# Mutations in a nanobody designed against MarR

The target is the multiple antibiotic resistance protein MarR from Pelagimonas.

Target sequence: MKTSKIAQPMPLPIGSLLHHLARRIETETSEALCDINLPLREFSLLIRLSVHPGLCQRDYAEQLAVDVSTFGRMVDRLVHQGLLERRNMPVDRRSKSLRLLPAGQDRLAAGYVHVAAVEKRVLAPLPPDQQQTFRTMLGLLSPPQDG

Starting nanobody, numbered sequentially along the chain: QVQLVESGGGPVEAGGSLRLSCAASGRTSSAMTMAWFRQAPGKEREFLSVLLWYDGSASIADSVKGRFTMSRDPAKITVYLQMNGLKPEDTAVYYCAARPIVYYNGYPDPSKYDDWGQGTQVTVSS

Co-folded model of the target and the binder:
């Protein structure tokens, strides 16, 4: 006999339910990352540097949809903390690229520990087999992202 | 760079079981992905399974689902491939590979992995 962990909720459109869940995960992740002095947008930049290294600053700013002045302040803070550095591009010295430093890689890894904890807490109302089913269903419904 | 060392291969009778291990060392992180591939003589590398290190979630290729499972031991920074119901066609060199977590559908593609072990031979006899 299987018991539901969730009382029958008020019916809401699926888009509203997904929006609320995504906002909850984002909020709780942002709060958790505060423990390691890592604002969510900065965590996102570290991920981008790890996944797509060697791009210029403009490319990363565009990927994060962050205006130039805000992006500059983010990078300045991360450089000051020793997490990344600016480097001149080999051919165009006026362009700057960003490089993730070892301390930045360590901070990224610490961030993922917090992500895992948040996701575990968010999924806790579901039995473990339903958690795996939920993850599978999300994957089937989400279009793959090209790298 | 992550250094990967596979072990646990060897000869086995058809229908038997083996557990392969892949110990990771060097610059490991919670942000890594680990995978198993195999390569039979004269064939391309075949994707078998992938595991996200940060939460341990794993996926198994359809061709071996039900017979193979992937797991991890966080304390030893090691992943395992448990292989049951082995058949002669499972004879191959089995490789462990690692890369950073990504948000795209590229895990089956061996060219997307940065670090590889040297491989361990599995030979399944009739």
């Amino acid at each position: 006999m299987k018991t539901s962990k969730i009382a029958q909720p008020m019916p809401l459109p699926i888009g509203s339910l997904l929006h609320h869940l995504a906002r909850r995960i984002e909020t709780e992740t942002s709060e958790a990352l505060c423990d390691i002095n890592l604002p969510l947008r900065e965590f996102s930049l570290l991920i981008r540097l790890s996944v797509h290294p060697g791009l210029c600053q403009r490319d990363y700013a565009e990927q994060l949809a962050v205006d130039v002045s805000t992006f500059g302040r983010m990078v300045d803070r991360l450089v000051h903390q020793g997490l990344l550095e600016r480097r001149n591009m080999p051919v165009d010295r006026r362009s700057k690229s960003l490089r993730l430093l070892p301390a930045g890689q360590d901070r990224l890894a610490a961030g993922y520990v917090h992500v895992a904890a948040v996701e575990k807490r968010v999924l806790a109302p579901l039995p473990p087999d339903q958690q795996q089913t939920f993850r599978t269903m999300l994957g089937l419904l989400s279009p793959p992202q090209d790298g | 760079q992550v250094q990967l060392v596979e072990s646990g291969g060897g000869p086995v009778e058809a229908g038997g079981s083996l557990r392969l291990s892949c110990a990771a060392s060097g610059r490991t992180s919670s942000a890594m992905t680990m995978a198993w591939f195999r390569q039979a003589p004269g064939k391309e590398r075949e994707f078998l399974s992938v595991l996200l290190w940060y939460d341990g979630s794993a996926s198994i290729a359809d061709s071996v689902k039900g017979r193979f499972t992937m797991s991890r031991d966080p304390a030893k920074i090691t992943v395992y491939l448990q292989m049951n119901g082995l058949k002669p066609e499972d004879t191959a060199v089995y490789y462990c590979a690692a890369r950073p977590i990504v948000y795209y559908n590229g895990y089956p593609d061996p060219s997307k992995y940065d670090d590889w072990g040297q491989g361990t031979q599995v030979t399944v006899s009739s």

All structures and binding outcomes described here are computed predictions, and none comes from an assay.

## Ser29Asp + Ser30Gln + Tyr104Arg

In the binder's CDR1, Ser29 grazes target Ala109, and Ser30 grazes Ala109 and Tyr112. In CDR3, Tyr104 rests against target Gln145. Replacing all three gives a large predicted loss. No reliable binding pose emerges, so the cause cannot be assigned, and the starting design remains the parent sequence.

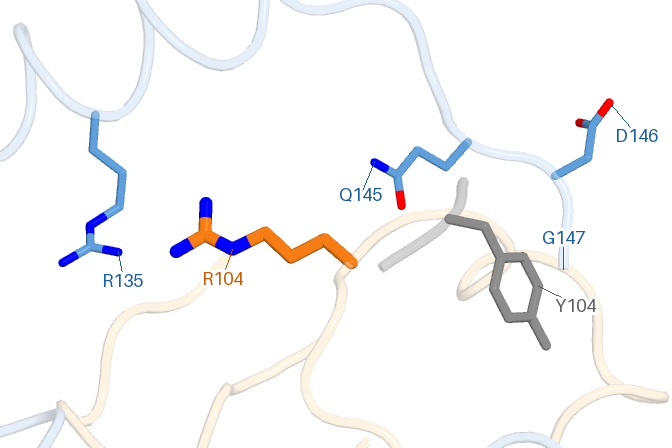
Tyr104Arg near target Gln145, Asp146 and Gly147, overlaid on the earlier pose, with the old side chain gray, the new one orange and target residues blue. Throughout, dashed lines are the polar contacts of just the one model drawn; the text counts only contacts that most of the models share.

## Ser30Asn + Asp55Pro + Tyr104Asn

Alongside positions 30 and 104, this trial changes CDR2 Asp55, which forms a salt bridge with target Arg135 but lies near the like-charged Glu119. The predicted effect is strongly negative. The model finds no dependable pose. Proline cannot form the salt bridge and restricts the backbone, either of which may contribute.

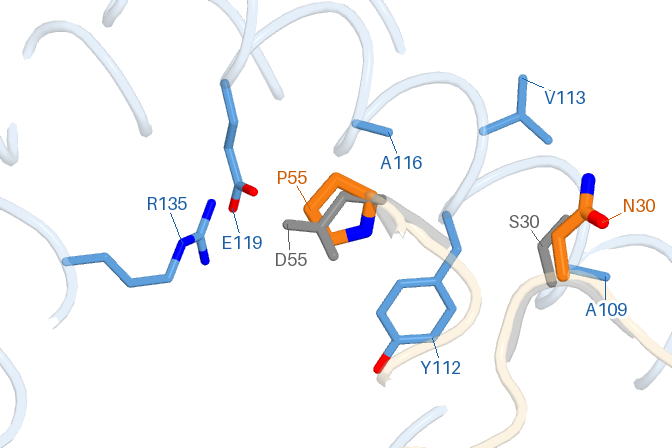
Asp55Pro and Ser30Asn overlaid on the earlier pose, near target Tyr112, Glu119 and Arg135.

## Ser30Phe + Tyr54Phe + Tyr103His

Ser30 changes here with two tyrosines. CDR2 Tyr54 lies against target Tyr112, Val115, Ala116 and Glu119, hydrogen-bonding to the last. CDR3 Tyr103 contacts target Ile47 and hydrogen-bonds to Tyr112. The variant is far inferior by the score. Its placement is uncertain, though losing the Tyr54 hydroxyl and adding bulk at position 30 are plausible costs.

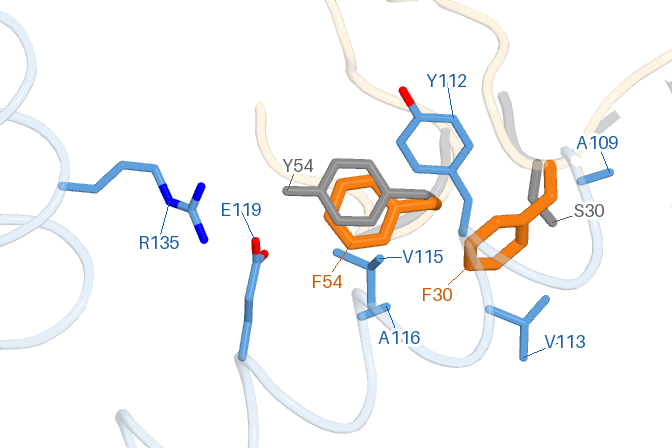
Tyr54Phe and Ser30Phe overlaid on the earlier pose, near target Ala109, Tyr112 and Glu119.

## Asp55Glu + Tyr104Thr

The binder's acid facing target Arg135 is lengthened, and its ring against target Gln145 gives way to a small polar group. The pair is predicted to be harmful. With no trustworthy pose, one can only infer that preserving charge at position 55 may not suffice, or that threonine suits position 104 poorly.

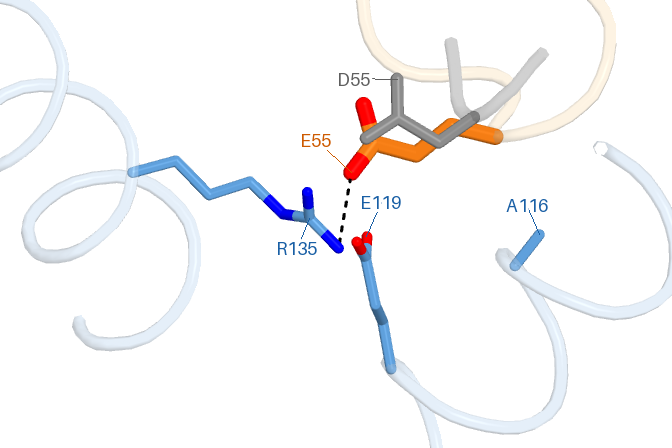
Asp55Glu with target Ala116, Glu119 and Arg135.

## Tyr103Leu + Tyr104Ser

Both CDR3 tyrosines are replaced, the first touching target Ile47 and Tyr112, the second Gln145. The result is a predicted gain, and this variant becomes the parent sequence.

The binder shifts. Leu103 keeps the Ile47 contact without the bond to Tyr112, while Ser104 hydrogen-bonds to the backbone of target Gln145 and Asp146. Binder Ser30 also bonds to the backbone of target Ala109. These new bonds may outweigh the one lost.

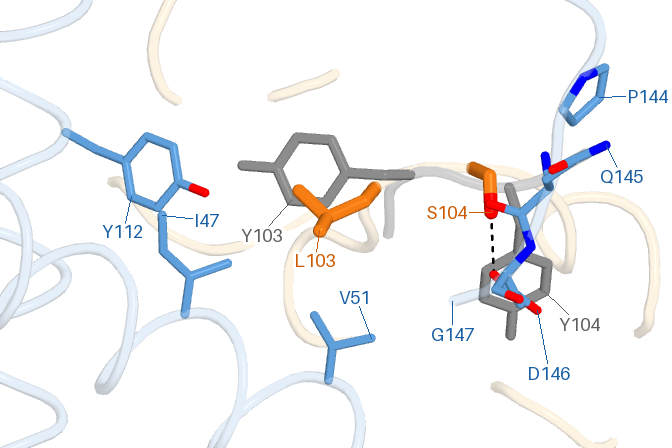
Tyr104Ser and Tyr103Leu with target Ile47, Tyr112, Gln145 and Asp146.

## Arg27Trp + Tyr54Asn

CDR1 Arg27 now lies against target Pro102, hydrogen-bonds to its backbone and forms a salt bridge with Asp106. Binder Tyr54 still covers the target helix from Tyr112 to Glu119. This combination is predicted to be very harmful and is discarded. No pose is well supported, plausibly because a charge pair and a broad aromatic contact disappear together.

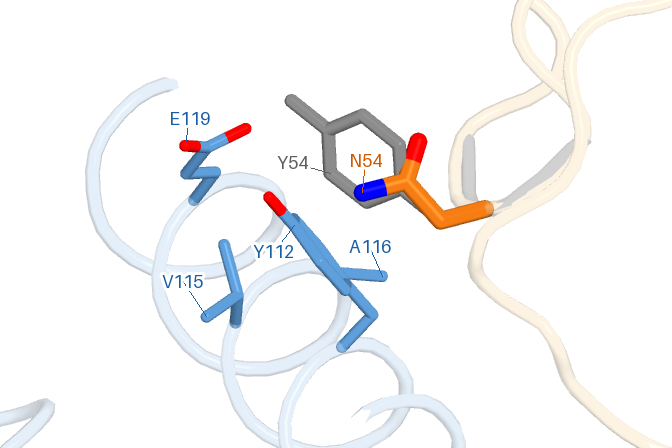
Tyr54Asn overlaid on the earlier pose, beside target Tyr112, Val115, Ala116 and Glu119.

## Ser30Ala + Ser104Tyr

Both binder serines hydrogen-bond to target backbone, Ser30 at Ala109 and Ser104 at Gln145 and Asp146. The variant is superior by the score, and both mutations carry forward.

In a shifted pose, Ala30 nestles against target Ala109 and Tyr112, Tyr104 meets Gln145, and binder Ser29 bonds to target Ser50. Binder Arg27, Ile101 and Leu103 lose their packing against Pro102, Tyr112 and Ile47, respectively. A methyl group may suit the nonpolar patch facing position 30, but this mixed exchange does not clearly explain the gain.

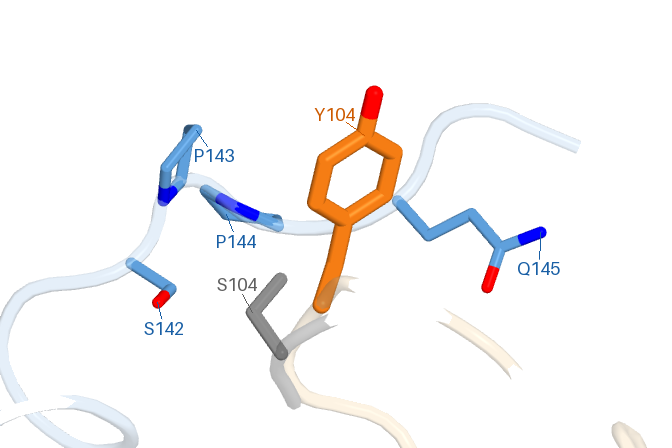
Ser104Tyr near target Pro143, Pro144 and Gln145, with the old binder overlaid on the new pose.

## Ala31Asp + Ile101Leu

CDR1 Ala31 sits against target Tyr112, while CDR3 Ile101 only brushes Val51 and Tyr112. A large predicted loss follows, leaving the parent sequence in place. The variant has no convincing pose. Pressing a carboxylate against an aromatic ring is a likely penalty, although the leucine may also matter.

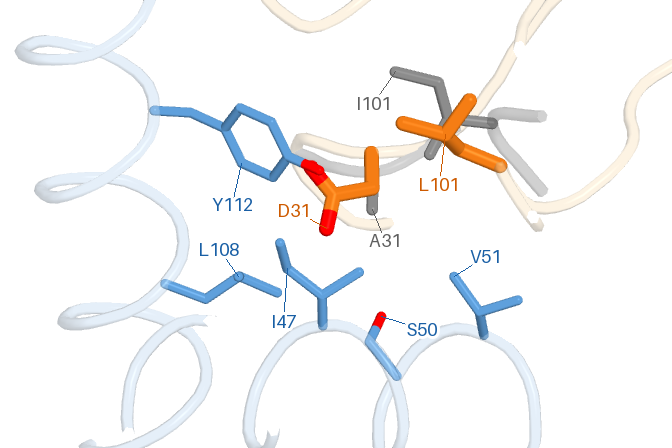
Ala31Asp and Ile101Leu overlaid on the earlier pose, near target Val51, Leu108 and Tyr112.

## Thr33Ala + Val102Thr + Leu103Tyr

CDR1 Thr33 and CDR3 Leu103 have no persistent contact with the target, and CDR3 Val102 only skims Gln145. The predicted effect is strongly positive, and all three mutations enter the parent sequence.

The binder moves again. Thr102 meets target Val51, and Tyr103 lies against Arg48, Val51 and His52, hydrogen-bonding to Arg48 and His52. Ala33 makes no lasting contact. Binder Arg27 gains bonds to target Pro102, Gln105 and Asp106, while Ser29 and Ala30 lose their recent contacts. Tyrosine's ring and hydroxyl seem suited to this partly polar site, but no single mutation can take the credit.

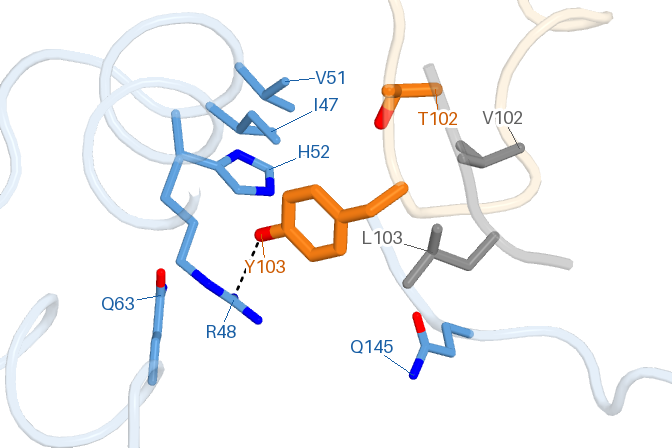
Leu103Tyr and Val102Thr with target Arg48, Val51 and His52.

## Asp55Asn + Tyr104Val

Binder Asp55 still pairs with target Arg135 near Glu119, and Tyr104 now spans target Val51, His52, Asp146 and Gly147. The change is predicted to be harmless but offers no advantage, so it is not kept.

Asn55 trades the salt bridge for a hydrogen bond to Glu119, and Val104 retains only Gly147. Binder Ala30, Tyr103 and Asn105 pick up target Ala109, Ile47 and Gln145, respectively. These contacts and the relief of charge repulsion may offset the losses.

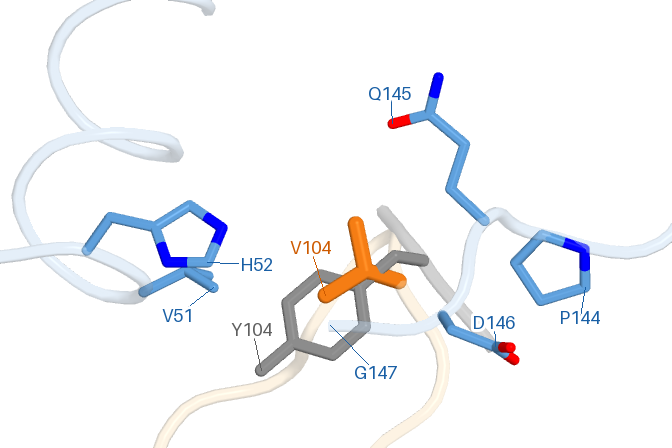
Tyr104Val with target Val51, His52, Asp146 and Gly147.

## Arg27Tyr + Tyr54Asp

Binder Arg27 engages target Pro102, Gln105 and Asp106, and Tyr54 retains its helix contacts and bond to Glu119. By the score, the variant is greatly inferior. It cannot be placed with confidence. Tyrosine cannot replace the salt bridge, and aspartate probably both sacrifices packing and repels Glu119.

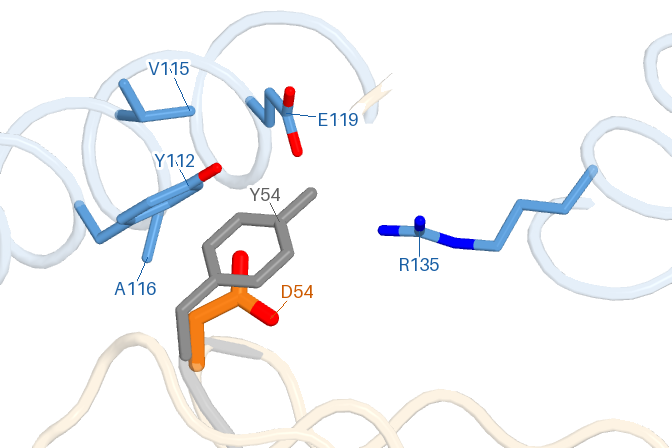
Tyr54Asp overlaid on the earlier pose, near target Tyr112, Glu119 and Arg135.

## Ala31Gly + Arg99Tyr + Tyr103Phe

Binder Ala31 fits against target Leu108 and Tyr112, CDR3 Arg99 grazes Val51, and Tyr103 bonds to Arg48 and His52. The trial yields a large predicted loss.

Gly31 scarcely reaches Tyr112, and Tyr99 makes no sustained contact. Phe103 lies against target Ile47 instead of its former partners, and binder Tyr104 loses Val51 and His52. Removing a methyl and a hydroxyl may thus loosen two separate patches.

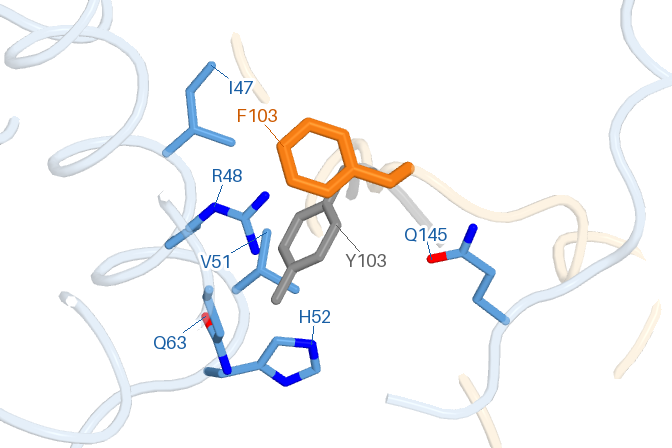
Tyr103Phe with target Ile47, Arg48, Val51 and His52.

## Ser57Asp + Tyr104Ser

CDR2 Ser57 rests against target Arg135, and binder Tyr104 bridges the Val51 region and the target's C-terminal tail. Together the mutations are predicted to be very harmful. No credible pose results. Since Ser104 featured in an earlier gain, either its value depends on the surrounding loop or Asp57 is costly, perhaps by adding negative charge near binder Asp55 and target Glu119.

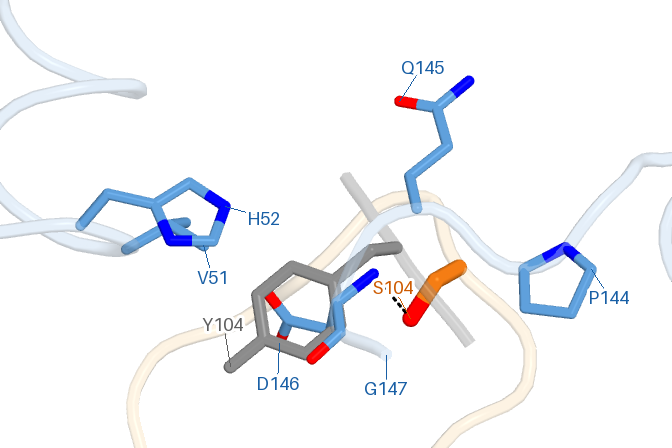
Tyr104Ser with target Val51, His52, Asp146 and Gly147.

## Tyr104Phe + Asn105Ser

Binder Tyr104 touches target Val51, His52, Asp146 and Gly147, and its CDR3 neighbour Asn105 touches Pro144. The predicted effect is negative.

Phe104 keeps the same partners, while Ser105 forms a backbone-to-backbone hydrogen bond with target Gln145 and another bond to Asp146. However, binder Tyr103 gains Ile47 at the expense of Arg48 and Val51. The new bonds to the tail apparently fail to compensate.

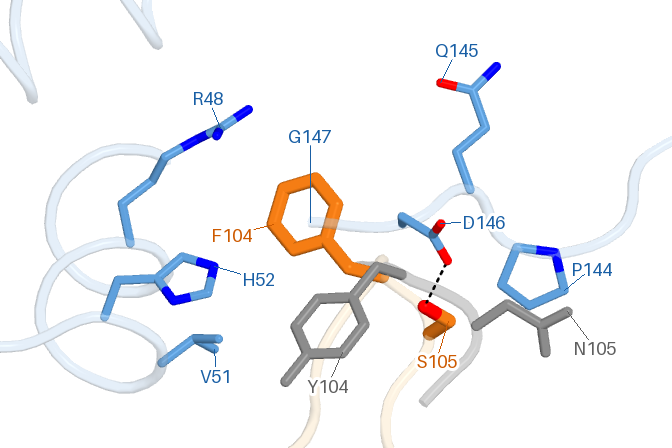
Tyr104Phe and Asn105Ser with target Arg48, Val51, Gln145 and Asp146.

## Tyr54Phe + Ser57Asp + Asn105Thr

These binder positions contact the target's Tyr112 to Glu119 helix, Arg135 and Pro144, respectively. The variant is far inferior by the score and is dropped. Its pose is unresolved. Tyr54Phe and Ser57Asp each appeared in an earlier large loss, which casts suspicion on both without isolating either.

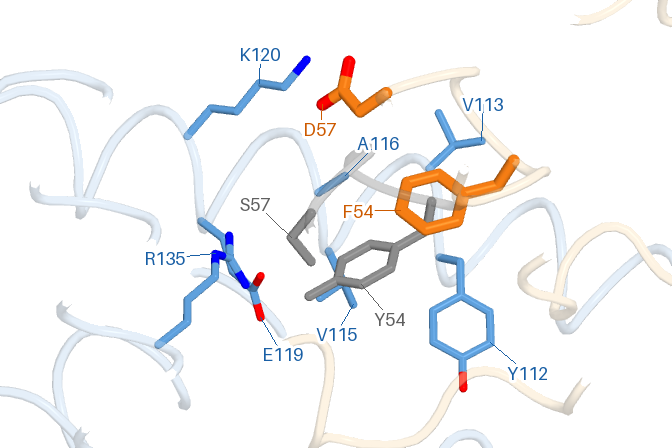
Tyr54Phe and Ser57Asp with target Tyr112, Glu119 and Arg135.

## The resulting design and the target's preferences

The best design comes from the Thr33Ala + Val102Thr + Leu103Tyr trial. Because both CDR3 tyrosines were restored, it differs from the start only by Ser30Ala + Thr33Ala + Val102Thr. It is far superior by the score, and its interface is predicted with confidence.

Final sequence: QVQLVESGGGPVEAGGSLRLSCAASGRTSAAMAMAWFRQAPGKEREFLSVLLWYDGSASIADSVKGRFTMSRDPAKITVYLQMNGLKPEDTAVYYCAARPITYYNGYPDPSKYDDWGQGTQVTVSS

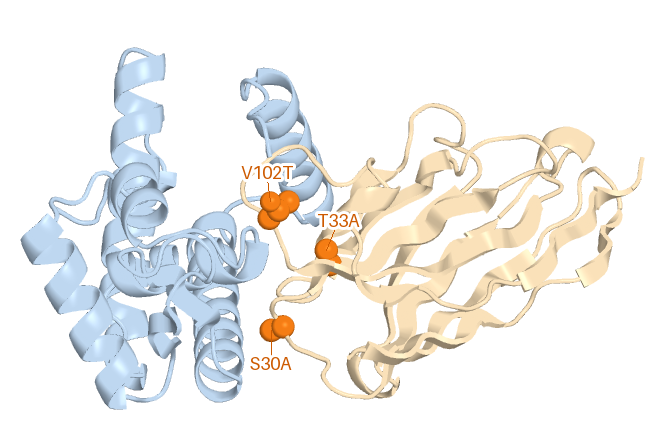
The whole final complex, with the target pale blue, the binder pale orange and side chains that differ from the start shown as orange spheres.

Because mutations were always combined, the preferences at individual positions are inferences. The predictions favor arginine at binder position 27, facing target Pro102, Gln105 and Asp106, and a small nonpolar alanine at 31, against Leu108 and Tyr112. They favor tyrosine at 54, whose ring covers the target helix while its hydroxyl can reach Glu119. In the final CDR3 arrangement, they favor threonine at 102 against target Val51 and tyrosine at 103 bonding to Arg48 and His52.

Binder positions 55 and 104 appear more flexible, since aspartate and tyrosine there can be exchanged together for asparagine and valine without predicted cost. The predictions argue against replacing Arg27 or Tyr54, introducing acids at 31 or 57, placing residues larger than serine at 30, and gaining bonds to the target's tail at the expense of the Arg48 to His52 patch.